# Mutating a nanobody against ArdA

The target is the antirestriction protein ArdA from Bacillota, possibly a single domain of it: MVDDMRVYIANLGKYNEGELVGDWFSFPIDEEDVAERIGLNSYYEEYAVHETDNFPIEIGEYISIEELNEMYDMICELPDYITDALDEFVSYYGSLEEVYEYKDEIY

The starting nanobody, numbered sequentially along its chain: EVQLAESGGGLVEPGGSLRLSCAASGRISSYHLMGWGRQAPGKQRELVATINSGGIGNYVDSVKGRFTISRDNAKNTVYLQMNSLKPEDTAVYYCNAIDPRDGSDYDESWGQGTQVTVSS

In silico complex, binder last:
């Protein structure tokens, strides 16, 4: 379920230079681990999500690791009947934050 | 183990356009990323563009705004539309299927390539 969520994070500077450098990360994502594994530093600061796996809703390519972990935390507090159809609930309520806010009142 | 066959290369004048196609023998929907790379004479192969399973394309800086990658999973085909071609784009172009796995490395399959030559 949430244990199977992964995102593929690419080093953008390397990508723009013609080299695919990136890896899959499971949640919660450790920012230092990302920097170590895909070579982020003061010269190569930027990254992007180029693919997802088992992620229950669409996410932006340039979402931050902090935002990803916040989404993970919200999803972990949702009951299975919501997470099994999370994209539908997000579409209905407008955002993951709204779904999370109303989770105890959803019919 | 997917077999990839590139086509659509040729000789074109600077500023011209070409559309490359990559036919796959296996289901490209089984791969998270499909892409194009190129290798110019005397250079290492470099990435050009990738497209994810949701159809979102990404491009290296040297081709942004000029090249467009697309995929048609039903036809098992990946395309690269190349506009505003420059002599620096001269290379053998390779389609690849990318399955990013464990670690910083990834599995990939490459085709045999199609020659693109941009010259007056």
């Amino acid at each position: 379920m949430v244990d199977d969520m992964r995102v593929y994070i690419a080093n953008l500077g390397k990508y723009n230079e013609g080299e695919l450098v990136g890896d899959w990360f499971s949640f919660p994502i450790d920012e230092e681990d990302v920097a170590e594994r895909i070579g982020l530093n003061s010269y190569y600061e930027e990254y992007a999500v180029h693919e997802t796996d088992n992620f229950p809703i669409e996410i932006g390519e340039y979402i931050s690791i902090e935002e990803l972990n916040e989404m993970y935390d919200m999803i972990c507090e949702l009951p299975d009947y919501i997470t099994d159809a999370l994209d539908e609930f997000v579409s209905y309520y407008g955002s993951l934050e709204e779904v999370y806010e109303y989770k105890d009142e959803i019919y | 183990e997917v077999q990839l066959a590139e086509s659509g290369g040729g000789l074109v004048e600077p500023g011209g356009s070409l559309r490359l196609s990559c036919a796959a023998s296996g289901r490209i929907s089984s791969y998270h990323l499909m892409g194009w790379g190129r290798q110019a004479p005397g250079k290492q192969r470099e990435l050009v563009a990738t497209i994810n399973s949701g159809g979102i394309g990404n491009y290296v800086d040297s081709v942004k705004g000029r090249f467009t990658i697309s995929r048609d999973n039903a036809k098992n085909t990946v395309y690269l539309q190349m506009n505003s071609l420059k002599p620096e784009d001269t290379a053998v172009y390779y389609c690849n299927a990318i399955d990013p796995r464990d670690g910083s490395d990834y599995d990939e399959s490459w085709g045999q390539g199609t020659q693109v030559t941009v010259s007056s």

All structures and binding outcomes here are computed predictions, not assay results.

## N58V/D102H

Q: Would N58V/D102H be worth keeping?

A: No, predicted binding declines sharply. In CDR2, N58 hydrogen-bonds through its backbone to the target's Y15 and packs against Y15 and H50, while D102 in CDR3 only grazes the target's D23. The mutant has no reliable pose, and either mutation could be responsible.

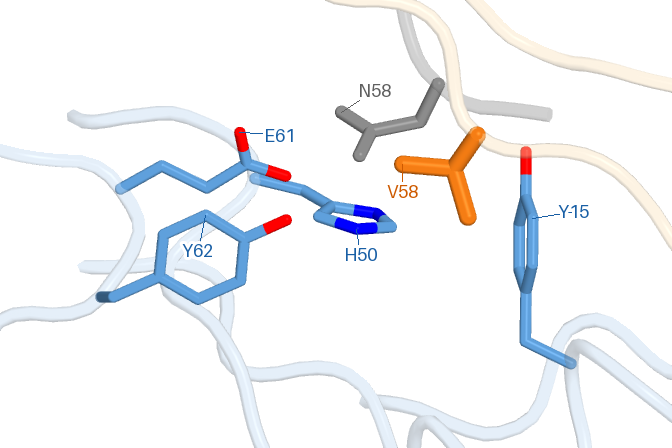
N58V near target Y15, H50, E61 and Y62, with the old side chain gray, the new orange and the target blue. Only one of the repeated predictions is pictured each time, with dashes for its possible hydrogen bonds; the text counts only contacts that most of the models share.

## S53G/Y59S/Y106A

Q: How would S53G/Y59S/Y106A fare against the starting design?

A: Likely far worse, with no convincing pose. In CDR2, S53 hydrogen-bonds to the target's E51 and Y59 brushes its Y15 and N16; in CDR3, Y106 rests on its L20. Shrinking these side chains may remove too much support.

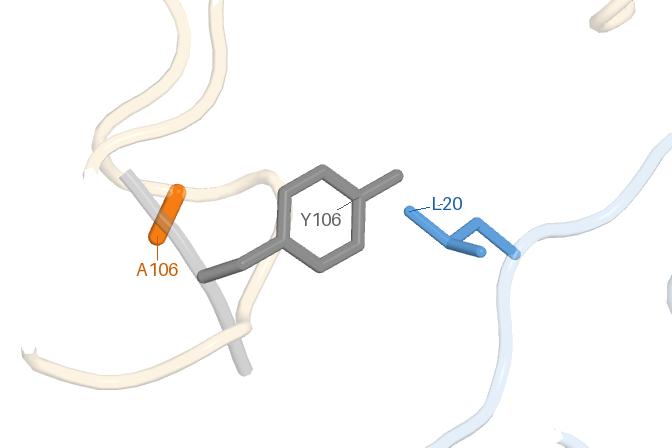
Y106A beside target L20, overlaid on the earlier pose.

## Y59L/R101I/G103D

Q: Would Y59L/R101I/G103D make the binder better?

A: Probably not; it looks far worse and cannot be placed confidently. The original residues make only glancing contacts, R101 and G103 in CDR3 lying by the target's D23. A new aspartate might repel D23, but that is conjecture. The starting design remains the working design.

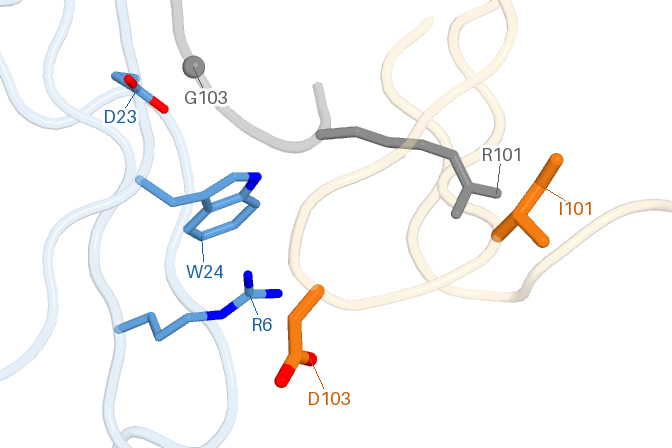
G103D and R101I near target R6, D23 and W24, overlaid on the earlier pose.

## N58F

Q: What is N58F likely to do to binding?

A: Likely enhance it greatly. Phenylalanine keeps the backbone bond to the target's Y15 and the packing on Y15 and H50, and also reaches its E61. The broad ring plausibly covers this aromatic patch better. Elsewhere, the binder's L33 and D99 take over contacts with target Y8 and W24 from P100. N58F joins the working design.

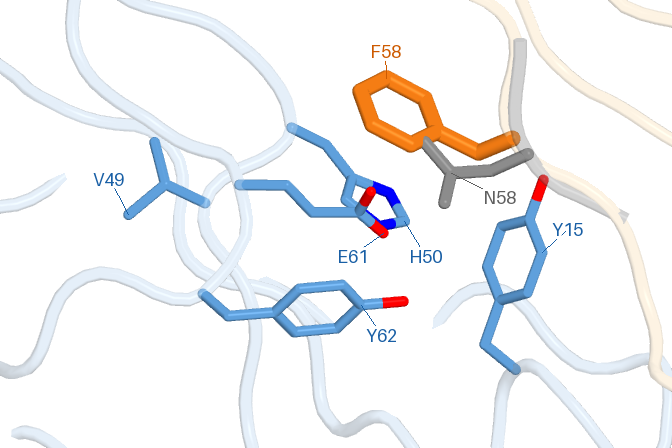
N58F among target Y15, V49, H50, E61 and Y62.

## S53R/I56R/S104G

Q: Is S53R/I56R/S104G better, worse or the same as the working design?

A: Better, by prediction. R53 retains the backbone bond to the target's E51, forms salt bridges with its E51 and D53, and hydrogen-bonds to its T52 backbone. Positions 56 (CDR2) and 104 (CDR3) had no steady contacts in the working design; now R56 skims target I59, G60 and E61, and G104's backbone bonds to D23. The binder's P100 also regains its contacts. Charge pairing may help, though no mutation is isolated. All three carry forward.

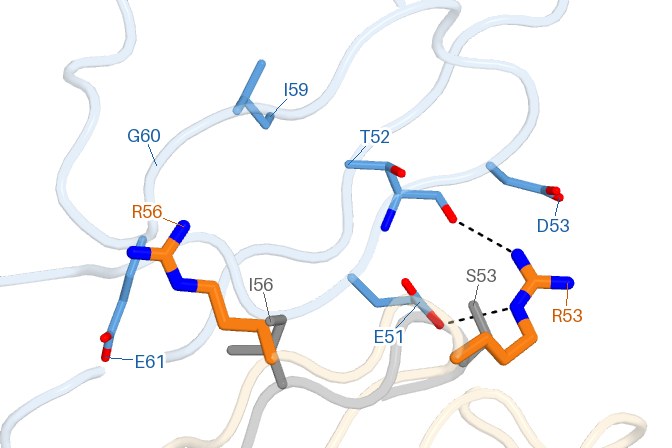
S53R and I56R with target E51, T52, D53, I59, G60 and E61.

## N52H

Q: If N52H were adopted, would it be worth keeping?

A: No, predicted binding drops steeply and no reliable pose remains. N52 in CDR2 hydrogen-bonds to the backbone of the target's H50 and packs on its E51. A bulkier ring probably cannot reproduce the small amide's fit against this strand.

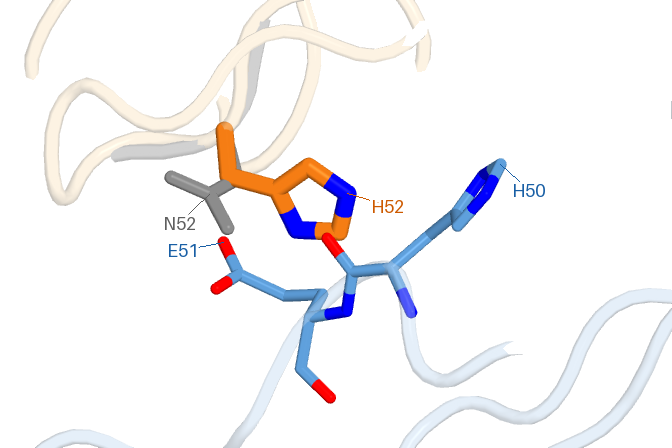
N52H by target H50 and E51, overlaid on the earlier pose.

## R56Q/F58I/P100L

Q: How would a binder carrying R56Q/F58I/P100L fare?

A: Likely on par with the working design, which stays. Q56 remains peripheral, and I58 keeps phenylalanine's contacts. In CDR3, L100 packs on the target's Y8 and W24 and bonds through its backbone to W24, as proline does. These hydrophobic replacements seem adequate, although opposing effects could cancel.

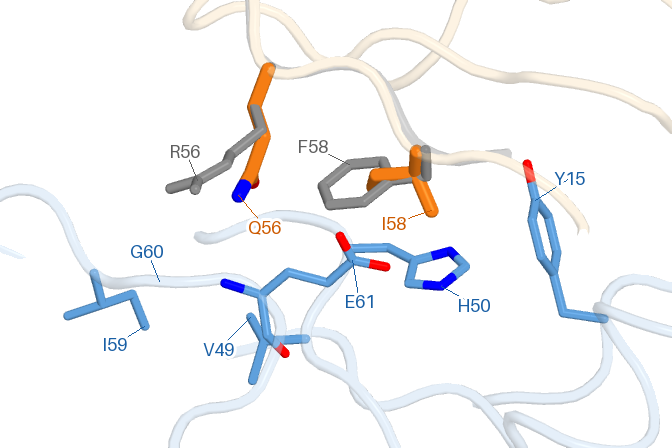
F58I and R56Q near target Y15, V49, H50, I59, G60 and E61.

## R53I

Q: Would R53I improve the binder?

A: Probably not; it looks worse. Isoleucine preserves the backbone bond to the target's E51 but loses the salt bridges to its E51 and D53 and the bond to T52. This isolated change suggests that the acidic patch rewards a positive side chain.

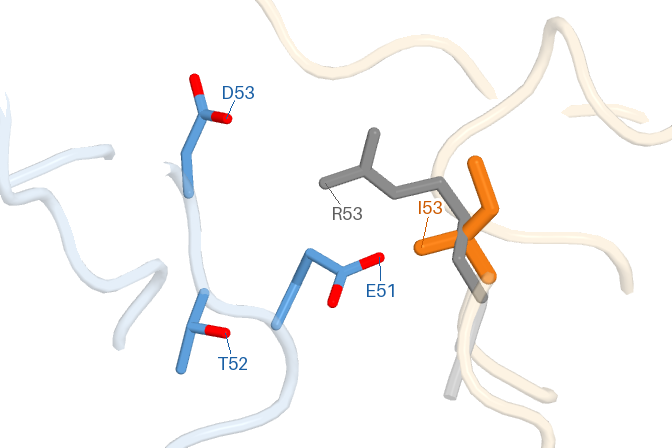
R53I facing target E51, T52 and D53.

## H32Q/Y59F/R101G

Q: What is H32Q/Y59F/R101G likely to do to binding?

A: Likely diminish it. In CDR1, H32 packs on the target's W24 and E51 and hydrogen-bonds to E51; glutamine keeps only the W24 contact. Positions 59 and 101 stay marginal, while the binder's P100 stops packing on W24. Losing the E51 contacts is a plausible but unproven cause.

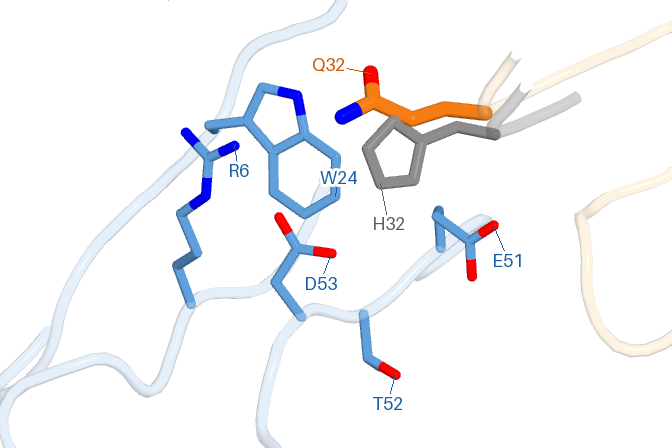
H32Q near target R6, W24, E51, T52 and D53.

## R56T

Q: Is the R56T variant better, worse or the same?

A: About the same in the prediction. Arginine only brushes the target's I59, G60 and E61, and threonine makes no lasting contact, so this position appears to contribute little. The working design keeps R56.

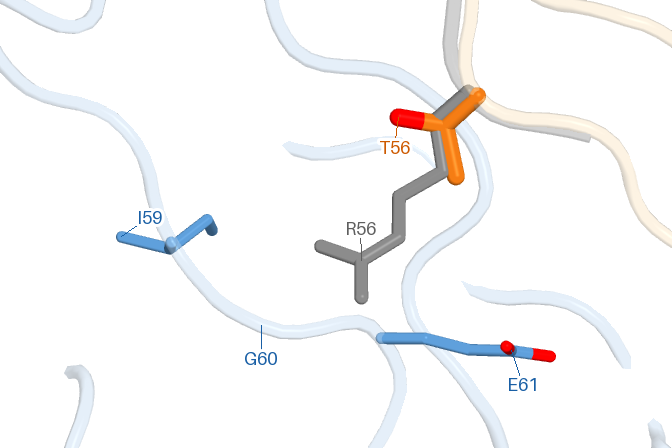
R56T beside target I59, G60 and E61.

## D102S/Y106R

Q: Would D102S/Y106R be worth adopting?

A: Not especially; predicted binding barely changes. In the working design, D102 forms a salt bridge with the target's R6 but sits near the like-charged D23. Serine gives up both attraction and repulsion. R106 still packs on the target's L20 and adds a hydrogen bond to its backbone. Gains and losses may balance, and neither mutation is kept.

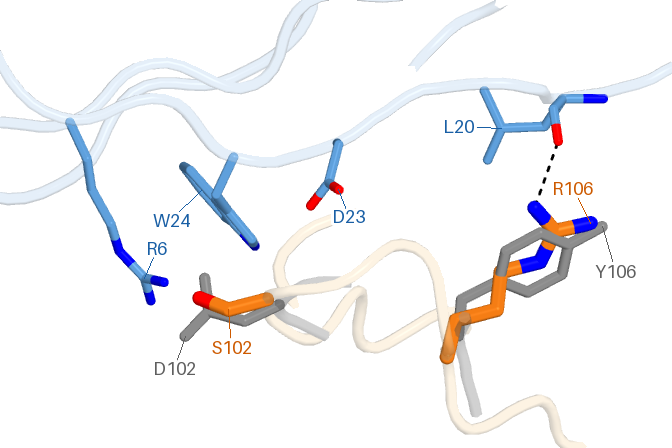
D102S and Y106R with target R6, L20, D23 and W24.

## R53T/F58N

Q: How would R53T/F58N fare relative to the working design?

A: Likely worse. T53 hydrogen-bonds to and packs on the target's E51 but cannot form salt bridges. N58 touches the same target residues as phenylalanine, with less hydrophobic surface. Both changes could contribute, given the earlier single mutations at these positions.

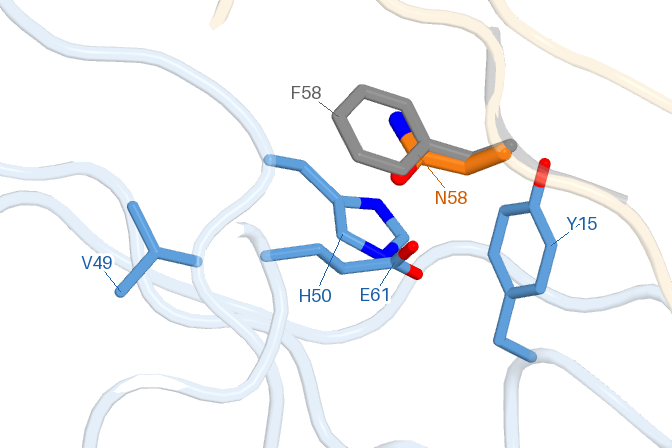
F58N near target Y15, V49, H50 and E61.

## L33Y/N52Q/D102H

Q: Would L33Y/N52Q/D102H make the binder better?

A: Probably not; it looks far worse, without a trustworthy pose. L33 in CDR1 lightly touches the target's L20 and H50, and tyrosine might crowd them. Glutamine lengthens the binder's closely fitted N52, and histidine replaces the acid that pairs with target R6. Their effects cannot be separated.

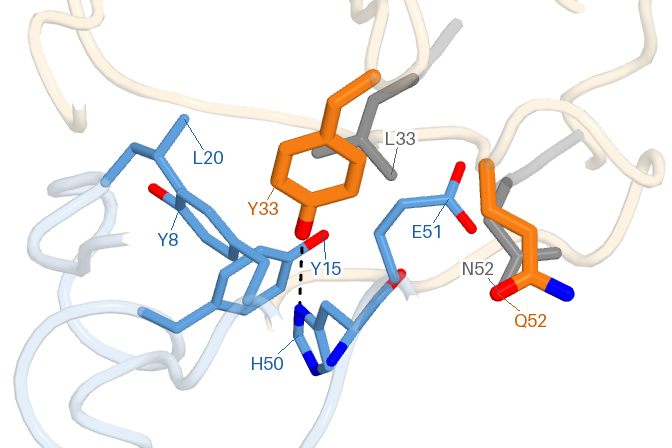
L33Y and N52Q among target Y8, Y15, L20, H50 and E51.

## P100Y/G103Q

Q: What is P100Y/G103Q likely to do to binding?

A: Likely weaken it. Y100 still packs on the target's Y8 and W24 but loses the backbone bond to W24, whereas Q103 keeps glycine's backbone bond to target D23. Tyrosine may be too bulky to seat the loop as proline and leucine do, though G103Q could also matter.

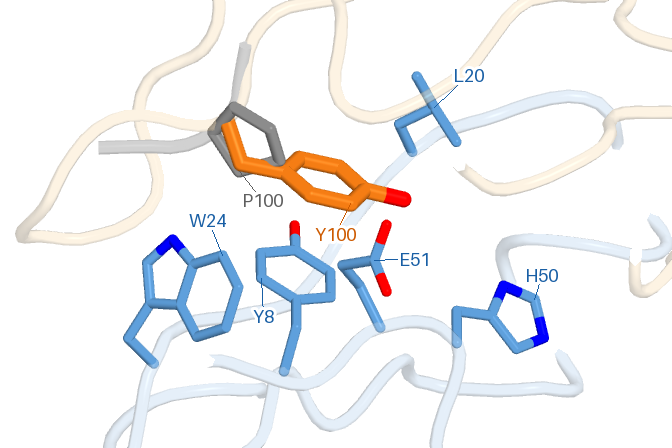
P100Y near target Y8, L20, W24, H50 and E51.

## N52S/R53P/Y59N

Q: Is N52S/R53P/Y59N better, worse or the same?

A: Far worse, as modelled, and the pose shifts. S52 abandons the bond to the target's H50 backbone, instead contacting Y15, H50 and E61. P53 merely packs on H50, having neither charge nor a backbone NH for E51. N59 loses steady contact, and the binder's T50, V60 and D61 lose contacts with target Y15 and N16. CDR2 appears to slip out of register.

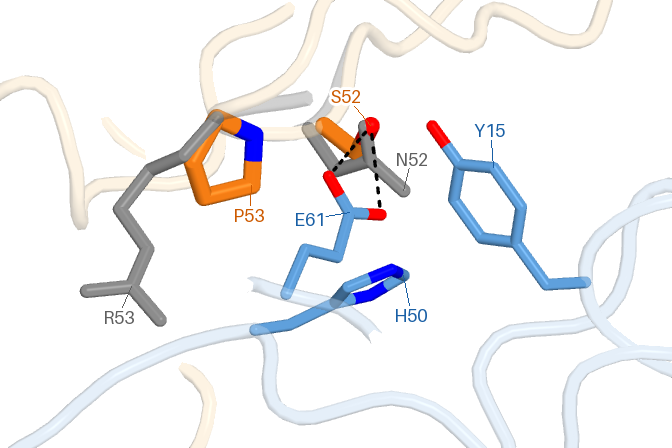
N52S and R53P near target Y15, H50 and E61, with the old binder overlaid on the new pose.

## P100L/Y106Q

Q: If P100L/Y106Q were adopted, would it be worth keeping?

A: Yes, predicted binding improves. L100 preserves proline's contacts with the target's Y8 and W24. Q106 packs on target L20 and adds a hydrogen bond to its backbone. The binder's R53 gains packing on target E51, and D102 no longer sits close to target D23. P100L and a similar bond from R106 each appeared in neutral designs, so neither mutation earns sole credit. Both are kept.

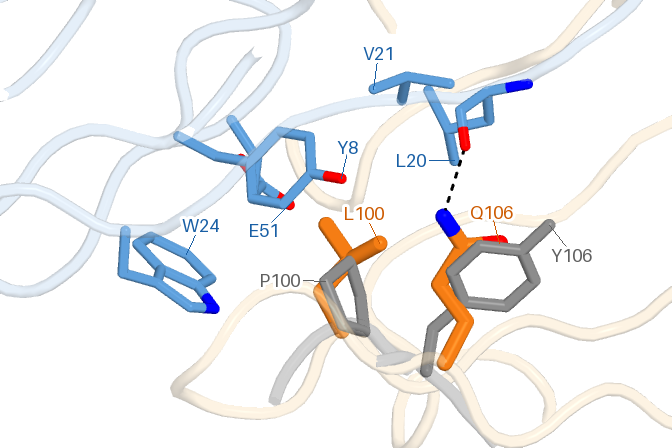
P100L and Y106Q with target Y8, L20, V21, W24 and E51.

## What ArdA wants from a binder

The best design carries S53R/I56R/N58F/P100L/S104G/Y106Q and is predicted to bind far better than the start, with a confidently modelled interface: EVQLAESGGGLVEPGGSLRLSCAASGRISSYHLMGWGRQAPGKQRELVATINRGGRGFYVDSVKGRFTISRDNAKNTVYLQMNSLKPEDTAVYYCNAIDLRDGGDQDESWGQGTQVTVSS

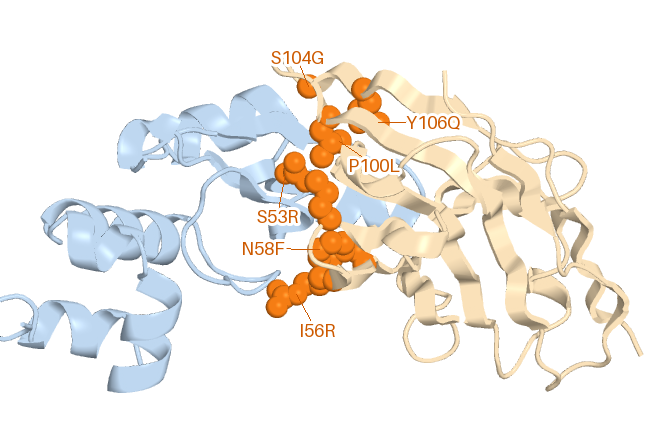
The final complex, with the target pale blue, the binder pale orange and side chains that differ from the start as orange spheres.

The predictions favor an interface anchored by CDR2: asparagine at 52 against the target's H50 backbone, arginine at 53 for its acidic E51 and D53, and phenylalanine at 58 over its Y15 and H50, where isoleucine may also serve. Position 56 seems tolerant, although R56 pairs with target E58 in the final model. Framework residues L47, V60 and D61 add support around the target's Y15 to L20.

With less certainty, they favor histidine at 32 by the target's W24 and E51, a moderately sized hydrophobic residue at 100 on Y8 and W24, backbone bonds from the glycines at 103 and 104 to D23, and a side chain at 106 that both packs on and hydrogen-bonds to L20.

They argue against replacing the binder's N52 or removing the charge at 53. Tyrosine at 100 and histidine at 102 also merit caution, though both appear only alongside other mutations.